The target is Mediator of RNA polymerase II transcription subunit 31 from Galdieria.

Target sequence: MEHSPITEKERFELELELLESFANPMYIHYLAQSGLLDDPAFQRYLHYLQYWQRKPYVYYVEFPHALAFLKLLQVESFRQAMKRQEFALMVYQQQVCSEITCNGK

Starting nanobody, numbered sequentially along the chain: EVQLVESGGGLVQAGGSLGLSCSASGLDFSRVEMGWYRQAPGKQREFVARIFIRGITDYADTVKGRFTISRDNAKNTVYLQMNSLKPEDTAVYYCSSVDIDDNEYWGQGTLVTVSS

The two are predicted to dock like this:
């Protein structure tokens, strides 16, 4: 925290921007294919980002499904499955159905 | 093994000040929120103050403006500075920790007695 080359405000904004990018399952697919989701250091960082699930940080999150995907990203089988385009498209379709079409049923 | 050890409790006159500290071991201090609770004899344990992972603070209404919570991640320590103490602040003060996974840890407590 102290002696960071970036300010606390800049860190807050960068982390929030990254977190909200997880709202896009196809971006998660890209990360999976690149090998980043297999990096233990990145996995520890994903676990750390879970603090955005908690008050007061959760109040700043614009896209709640980013938090849902962050939770799934803690699960190894989800990270591996997201390497497959077919699975990522299925996740995308389930997201669209949940948010728009299926909520009325 | 996670351990939280409070220190700094004692006897103080009304209107006085007292600083409490809580040393944490066996956890990653940068990934926990820390808090202080208190319990007076015959009463329920009540929230006093907490400090979140990135440093935002929260206080009970009864202590706002008089108590200040702070943390030093390099020393794995949380502090509670108590000013303008009242006899009603007499209690056993407990340090608490909640990690990102919602695991809760508690210290053994330190007694603060505020005399008239």
């Amino acid at each position: 925290m102290e002696h960071s080359p970036i300010t606390e405000k800049e860190r807050f904004e960068l982390e929030l921007e990254l977190l909200e990018s997880f709202a896009n399952p196809m971006y998660i697919h890209y990360l999976a294919q690149s090998g980043l989701l297999d990096d233990p250091a990145f996995q520890r960082y994903l676990h750390y980002l879970q603090y955005w699930q908690r008050k007061p940080y959760v109040y700043y999150v614009e896209f709640p499904h980013a938090l849902a995907f962050l939770k799934l990203l803690q699960v190894e089988s989800f990270r591996q499955a997201m390497k497959r385009q077919e699975f990522a498209l299925m996740v995308y379709q389930q997201q669209v159905c949940s948010e728009i079409t299926c909520n009325g049923k | 093994e996670v351990q939280l050890v409070e220190s700094g409790g004692g006897l103080v006159q009304a209107g006085g000040s007292l600083g409490l500290s809580c040393s944490a071991s066996g956890l990653d201090f940068s990934r926990v929120e820390m808090g202080w609770y208190r319990q007076a004899p015959g009463k329920q344990r009540e929230f006093v103050a907490r400090i979140f992972i990135r440093g935002i603070t929260d206080y009970a209404d009864t202590v706002k403006g008089r108590f200040t919570i702070s943390r030093d991640n390099a020393k794995n320590t949380v502090y509670l500075q108590m000013n303008s103490l009242k006899p009603e602040d007499t209690a056993v003060y407990y340090c608490s920790s909640v990690d990102i996974d919602d695991n809760e840890y508690w210290g053994q407590g330190t007694l603060v007695t505020v005399s008239s």

Every structure here, and every gain, loss or neutral effect, is computed rather than measured.

Problem: The binder's V98, in CDR3, only grazes R54 in a loop of the target. What does V98L do?

Solution: The candidate is predicted to be tolerated, ranking about level with the starting design. The longer leucine rests against target R54, but that contact brings no clear benefit here. The starting design remains the parent sequence, the best so far and the one to be edited next.

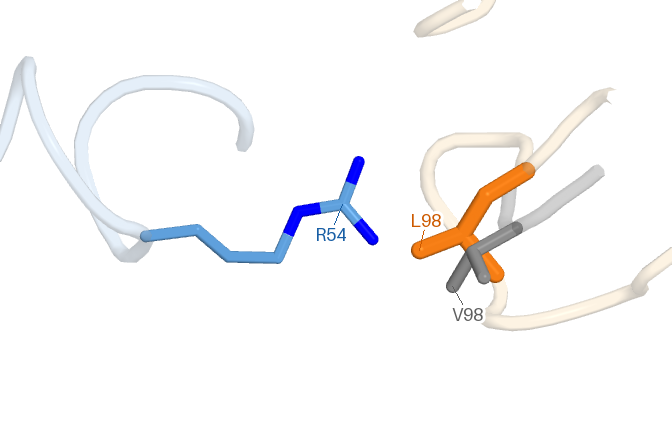
V98L beside target R54, with the old side chain in gray, the new one in orange and target residues in blue. In every panel, a dashed line is a polar contact in that particular model; a bond that most other predictions lack is treated as absent in the text.

Problem: In CDR1, binder R31 hydrogen-bonds to the backbone of target R44 and lies against target Y48. How does R31F fare?

Solution: It is inferior by the score, and the binder cannot be placed reliably. Phenylalanine could in principle stack on a tyrosine, but its side chain cannot donate a hydrogen bond, which may be the cost. R31 stays.

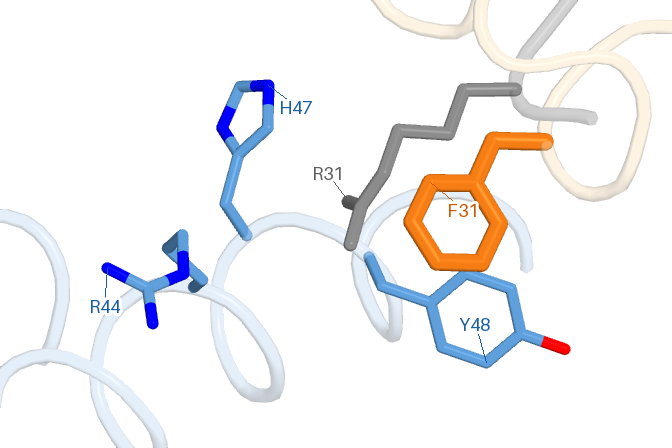
R31F with target R44, H47 and Y48.

Problem: The binder's G55, in CDR2, makes only glancing contact with target Y57. What follows from G55V?

Solution: The edit is predicted to weaken binding greatly, and no dependable complex emerges. Valine branches right next to the backbone and may restrict the shape of the loop that carries the neighboring binder R54. Glycine is retained.

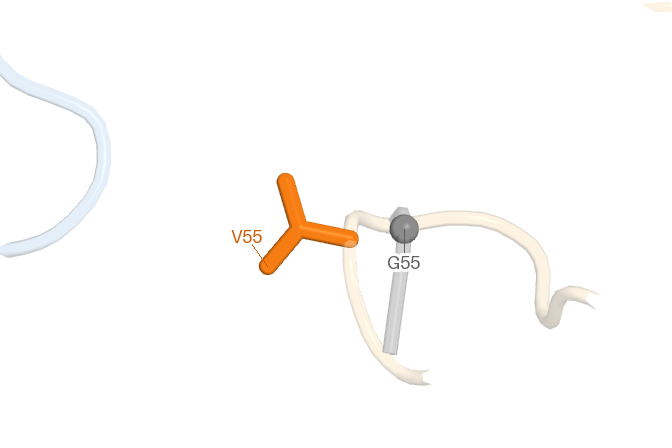
G55V laid onto the parent's pose, with no target residue near enough to be drawn.

Problem: Binder F52, also in CDR2, lies across target K55, P56 and Y57, where a loop runs into a helix. What is the effect of F52Y?

Solution: This candidate is superior by the score and becomes the parent sequence. Tyrosine covers the same residues, so the contacts alone do not explain the gain. Its hydroxyl may suit the polar surroundings of the lysine while the ring keeps its place against the proline.

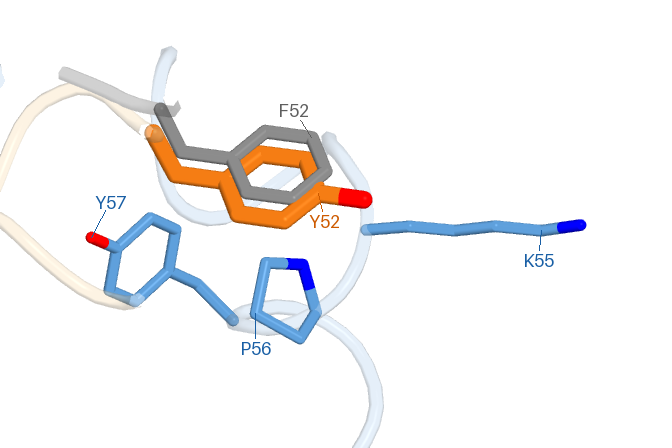
F52Y with target K55, P56 and Y57.

Problem: In this parent, binder R31 hydrogen-bonds to target H47 as well as the R44 backbone, and still leans on Y48. What happens when R31E reverses its charge?

Solution: Binding is predicted to weaken, so the edit is dropped. Glutamate keeps only the bond to H47. In CDR3, binder I100 also loses target Y48, and binder D101 loses its hydrogen bond to H47. An acid might seem a natural neighbor for target R44, but it cannot donate a hydrogen bond to a backbone carbonyl as arginine can.

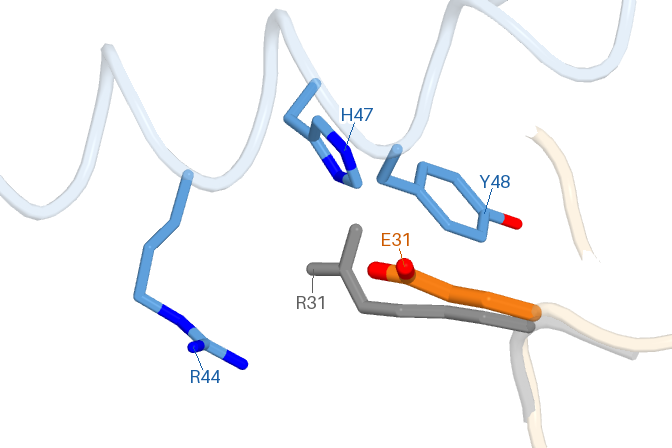
R31E with target R44, H47 and Y48.

Problem: R31P puts a compact, rigid ring in place of the binder arginine that reaches target R44, H47 and Y48. How does it compare?

Solution: The candidate is inferior by the score and is set aside. Proline finds no lasting partner, and the interface shifts. Binder F29 gains contact with target Y48, and binder I53 with Y48 and Y57. Meanwhile, binder E33 loses its salt bridge to target R54, and binder Y52 leaves target K55. The new contacts apparently cannot make up for arginine's reach and hydrogen bonds.

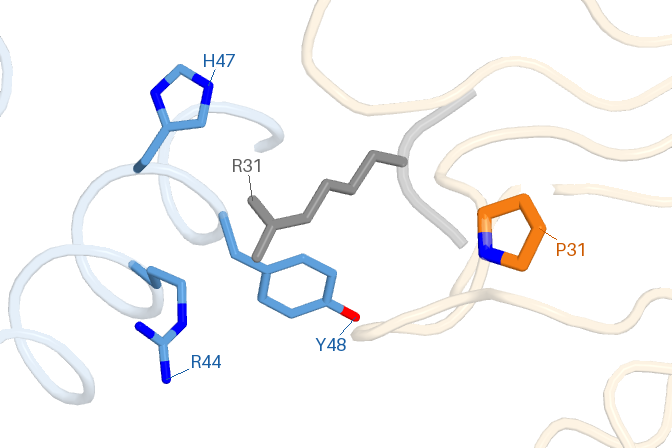
R31P with target R44, H47 and Y48.

Problem: The binder's own R54, in CDR2, forms a salt bridge with target E8 and lies against R11, Y51 and Y57, despite sharing R11's charge. It also hydrogen-bonds to Y48 and, through the backbone, to Y57. What does R54N do?

Solution: The edit is predicted to be severely damaging, and the binder's position becomes uncertain. Asparagine removes the like-charge pairing with R11, but it is neutral and probably too short to span the tyrosines and reach E8. The parent sequence is unchanged.

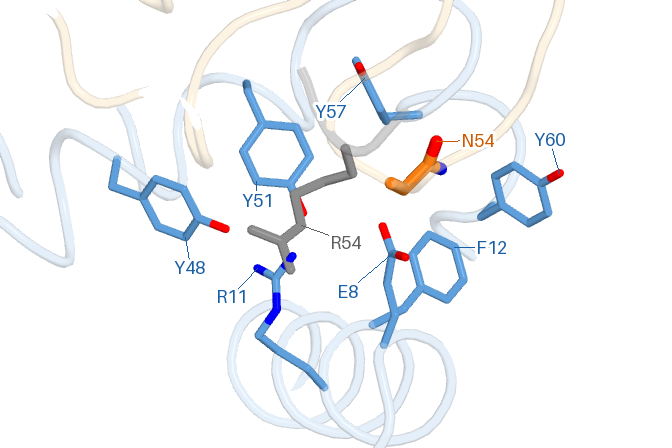
R54N with target E8, R11, F12, Y48, Y51, Y57 and Y60.

Problem: Binder S30, in CDR1, just brushes target Y48. What comes of S30F?

Solution: The candidate is far inferior by the score, with no trustworthy placement on the target. Serine's faint contact does not explain such a loss, though a bulky ring might disturb CDR1 next to binder R31. Serine stays.

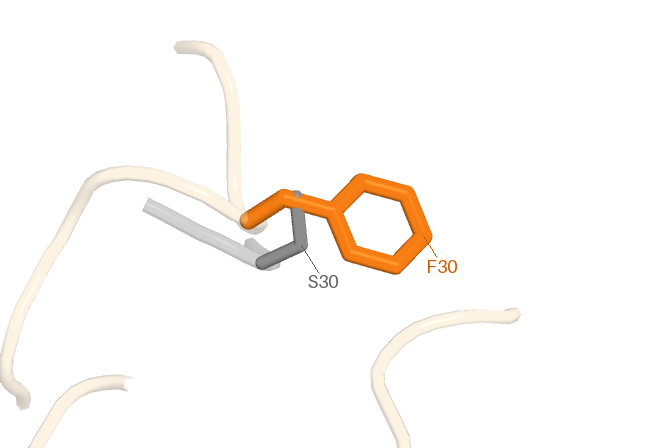
S30F, with no target residue near enough to be drawn.

Problem: The ring of binder Y52 covers target K55, P56 and Y57. How does Y52K fare?

Solution: It is predicted to weaken binding sharply and is discarded. The modelled complex is unreliable. Lysine lacks the flat face that phenylalanine and tyrosine both offer to P56, and it would bring a positive charge toward target K55.

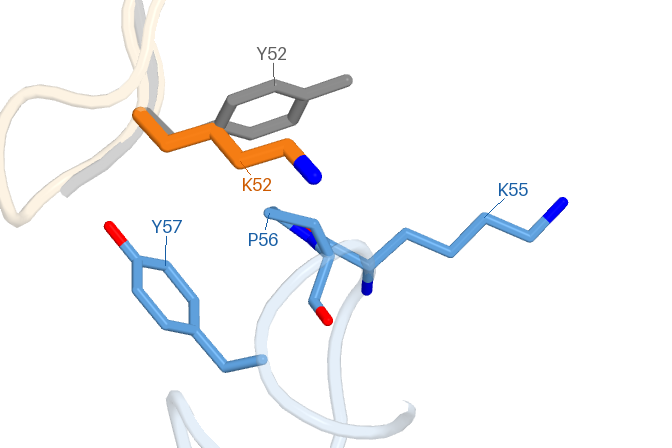
Y52K laid onto the parent's pose, with target K55, P56 and Y57.

Problem: Binder R54 pairs with target E8 and nestles among Y48, Y51 and Y57. What results from R54Q, which offers a longer amide than asparagine?

Solution: This candidate is far inferior by the score, and no binding arrangement is predicted with assurance. Glutamine can form hydrogen bonds, but it likely cannot replace the charged, flat tip of arginine. The parent keeps R54.

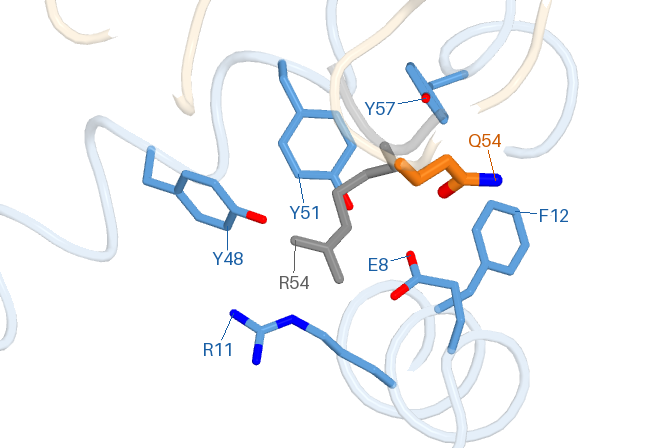
R54Q laid onto the parent's pose, with target E8, R11, F12, Y48, Y51 and Y57.

Problem: In CDR3, binder I100 sits against H47, Y48, Q50 and Y51 along a target helix. What is the effect of I100W?

Solution: The edit is predicted to be highly damaging, leaving the binder without a credible position. The site is rich in aromatic residues, but tryptophan's rigid double ring is probably too large for the space between them. It is not carried forward.

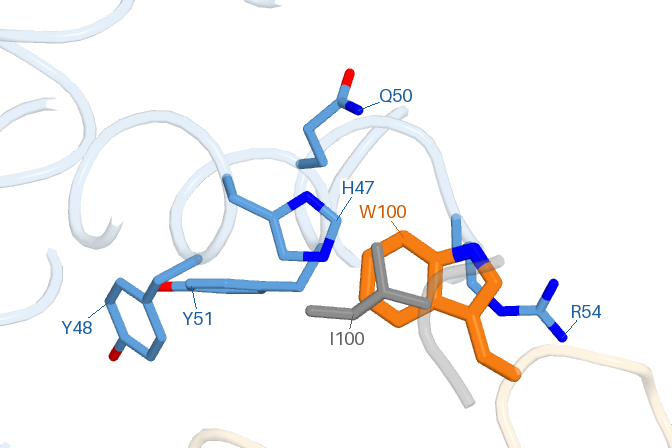
I100W with target H47, Y48, Q50, Y51 and R54.

Problem: R54S puts a small hydroxyl side chain where the binder's arginine meets target E8, R11 and the nearby tyrosines. What follows?

Solution: Predicted binding weakens greatly, and the docking is again doubtful. Serine presumably leaves most of arginine's space empty and offers E8 no charged partner. The edit is rejected.

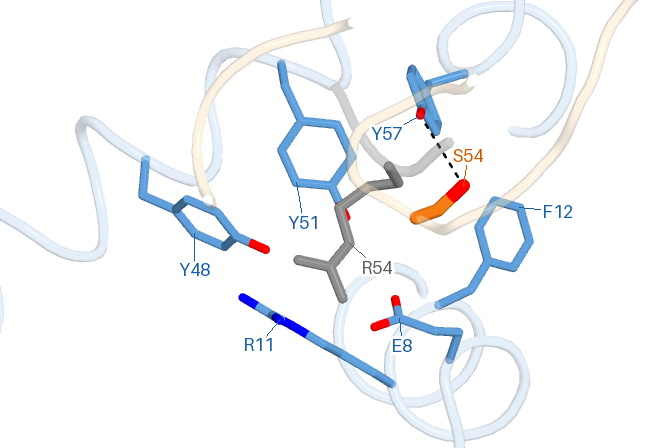
R54S with target E8, R11, F12, Y48, Y51 and Y57.

Problem: Binder I53, in CDR2, rests on target Y51. How does I53V, one carbon smaller, compare?

Solution: It is inferior by the score, so isoleucine stays. Valine still meets Y51, but binder I100 loses target Y48 and binder D101 loses its hydrogen bond to target H47. The extra carbon may help seat the binder so that CDR3 meets the helix closely.

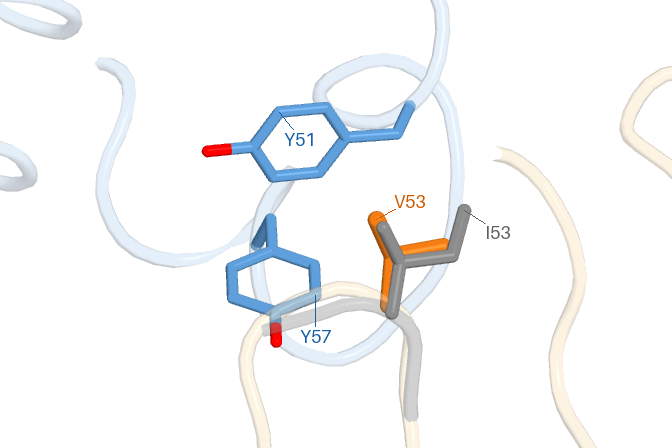
I53V with target Y51 and Y57.

Problem: Binder I100 contacts target H47, Y48, Q50 and Y51. What does I100L, which keeps the size and moves the branch point, do?

Solution: The edit is predicted to strengthen binding, and the candidate becomes the parent sequence. Leucine keeps H47, Y48 and Y51 while giving up Q50. Its shape probably fits these rings better without adding tryptophan's bulk, so fit seems to matter more than touching as many residues as possible.

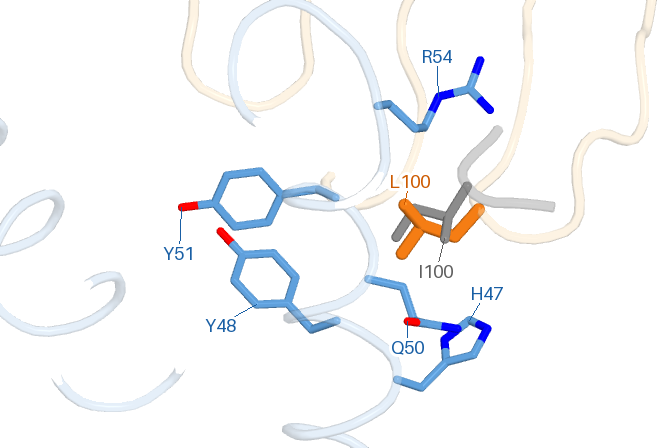
I100L with target H47, Y48, Q50, Y51 and R54.

Problem: Binder R50, in CDR2, sits close to the like charge of target K55. What happens with R50F?

Solution: The candidate is inferior by the score and is not kept. Phenylalanine makes no persistent contact with the target. Binder D99 gains a backbone hydrogen bond to target R54, but binder Y52 loses K55. Arginine may help position Y52, a role that could outweigh the apparent repulsion.

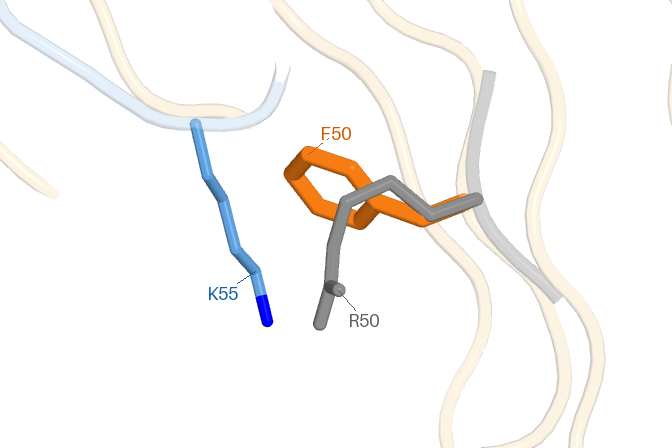
R50F with target K55.

Problem: Binder V98 still only skims target R54. What does V98L do in a parent that now carries F52Y+I100L?

Solution: This time it is predicted to be advantageous, giving a new parent sequence. Leucine again rests against target R54. In addition, binder D99 gains a backbone hydrogen bond to that arginine, and binder D28 forms a salt bridge with target R44. The earlier edits may let the binder settle differently around leucine, though neither can be singled out. An edit's value can evidently depend on the sequence around it.

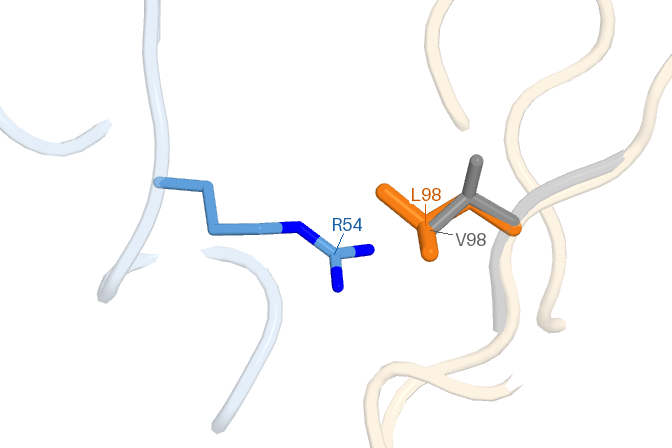
V98L with target R54.

Problem: Binder R54 retains its salt bridge to target E8 and its contacts with R11, Y48, Y51 and Y57. How does the hydrophobic edit R54V fare?

Solution: It is predicted to be very damaging, and no convincing complex forms in the model. Like asparagine, glutamine and serine, valine lacks arginine's length and charge, which the site appears to need. The parent stands.

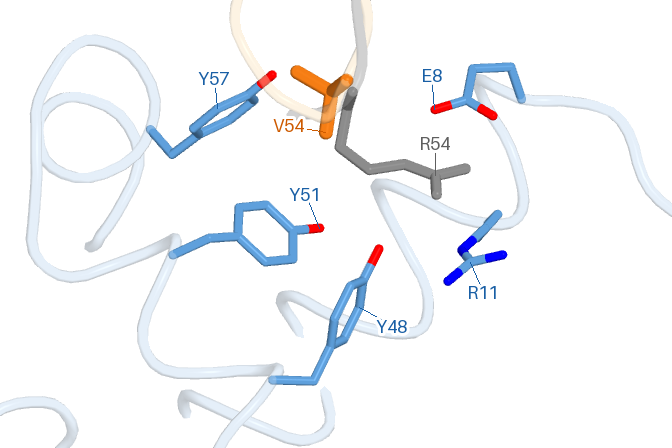
R54V laid onto the parent's pose, with target E8, R11, Y48, Y51 and Y57.

Problem: Binder G55 lies at the very edge of contact with target Y57. What is the effect of G55N?

Solution: The edit is predicted to be tolerated, ranking about even with the parent, which keeps its glycine. Asparagine likewise only grazes Y57. It readily adopts backbone shapes favored by glycine, which may explain why it is accepted where valine is not.

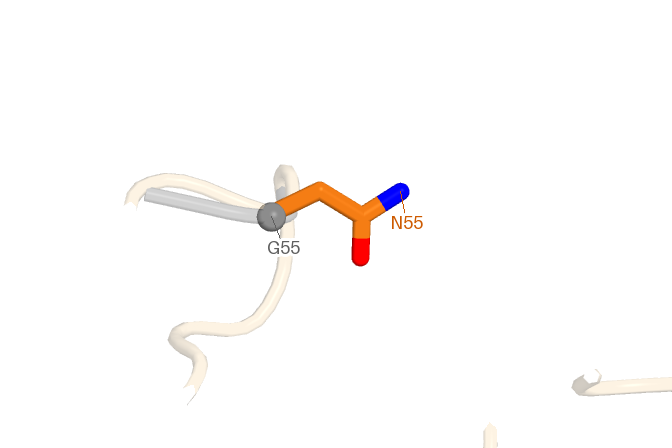
G55N, with no target residue near enough to be drawn.

The best design overall carries F52Y+V98L+I100L. It is far superior to the start by the score, although its predicted interface is only moderately confident.

Final sequence: EVQLVESGGGLVQAGGSLGLSCSASGLDFSRVEMGWYRQAPGKQREFVARIYIRGITDYADTVKGRFTISRDNAKNTVYLQMNSLKPEDTAVYYCSSLDLDDNEYWGQGTLVTVSS

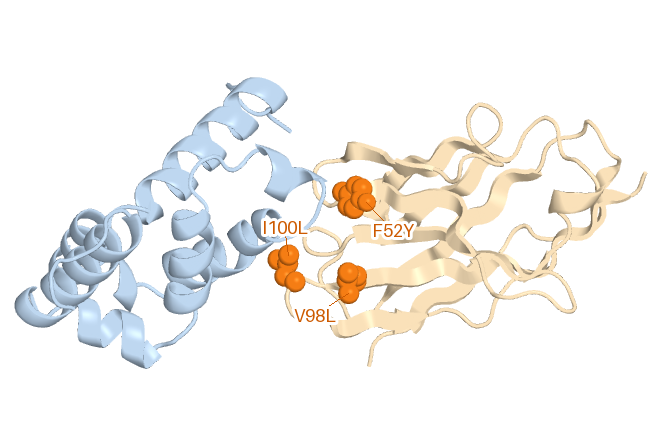
The final complex, with the target in pale blue, the binder in pale orange and the side chains that differ from the start as orange spheres.

The predictions favor a binder anchored by arginine at position 54, reaching target E8 among Y48, Y51 and Y57. They also favor arginine at binder 31, hydrogen-bonding to target H47 and the R44 backbone. Target K55, P56 and Y57 suit an aromatic ring at binder 52, with tyrosine the best tried, while binder I56 also covers P56 and Y57. Target H47, Y48 and Y51 suit a medium-sized aliphatic side chain at binder 100, preferably leucine.

With Y52 and L100 in place, leucine is also favored at binder 98, against target R54. Acidic binder residues complete the modelled interface, though none was edited: E33 and D102 pair with target R54, D28 pairs with R44, and D101 hydrogen-bonds to H47.

The predictions argue against large rings at binder 30 and 100, lysine at 52, valine at 53 or 55, and shorter neutral side chains at 54. They also caution against removing an arginine just because it sits near a like charge, since every replacement tried at binder 31, 50 and 54 ranks below its parent.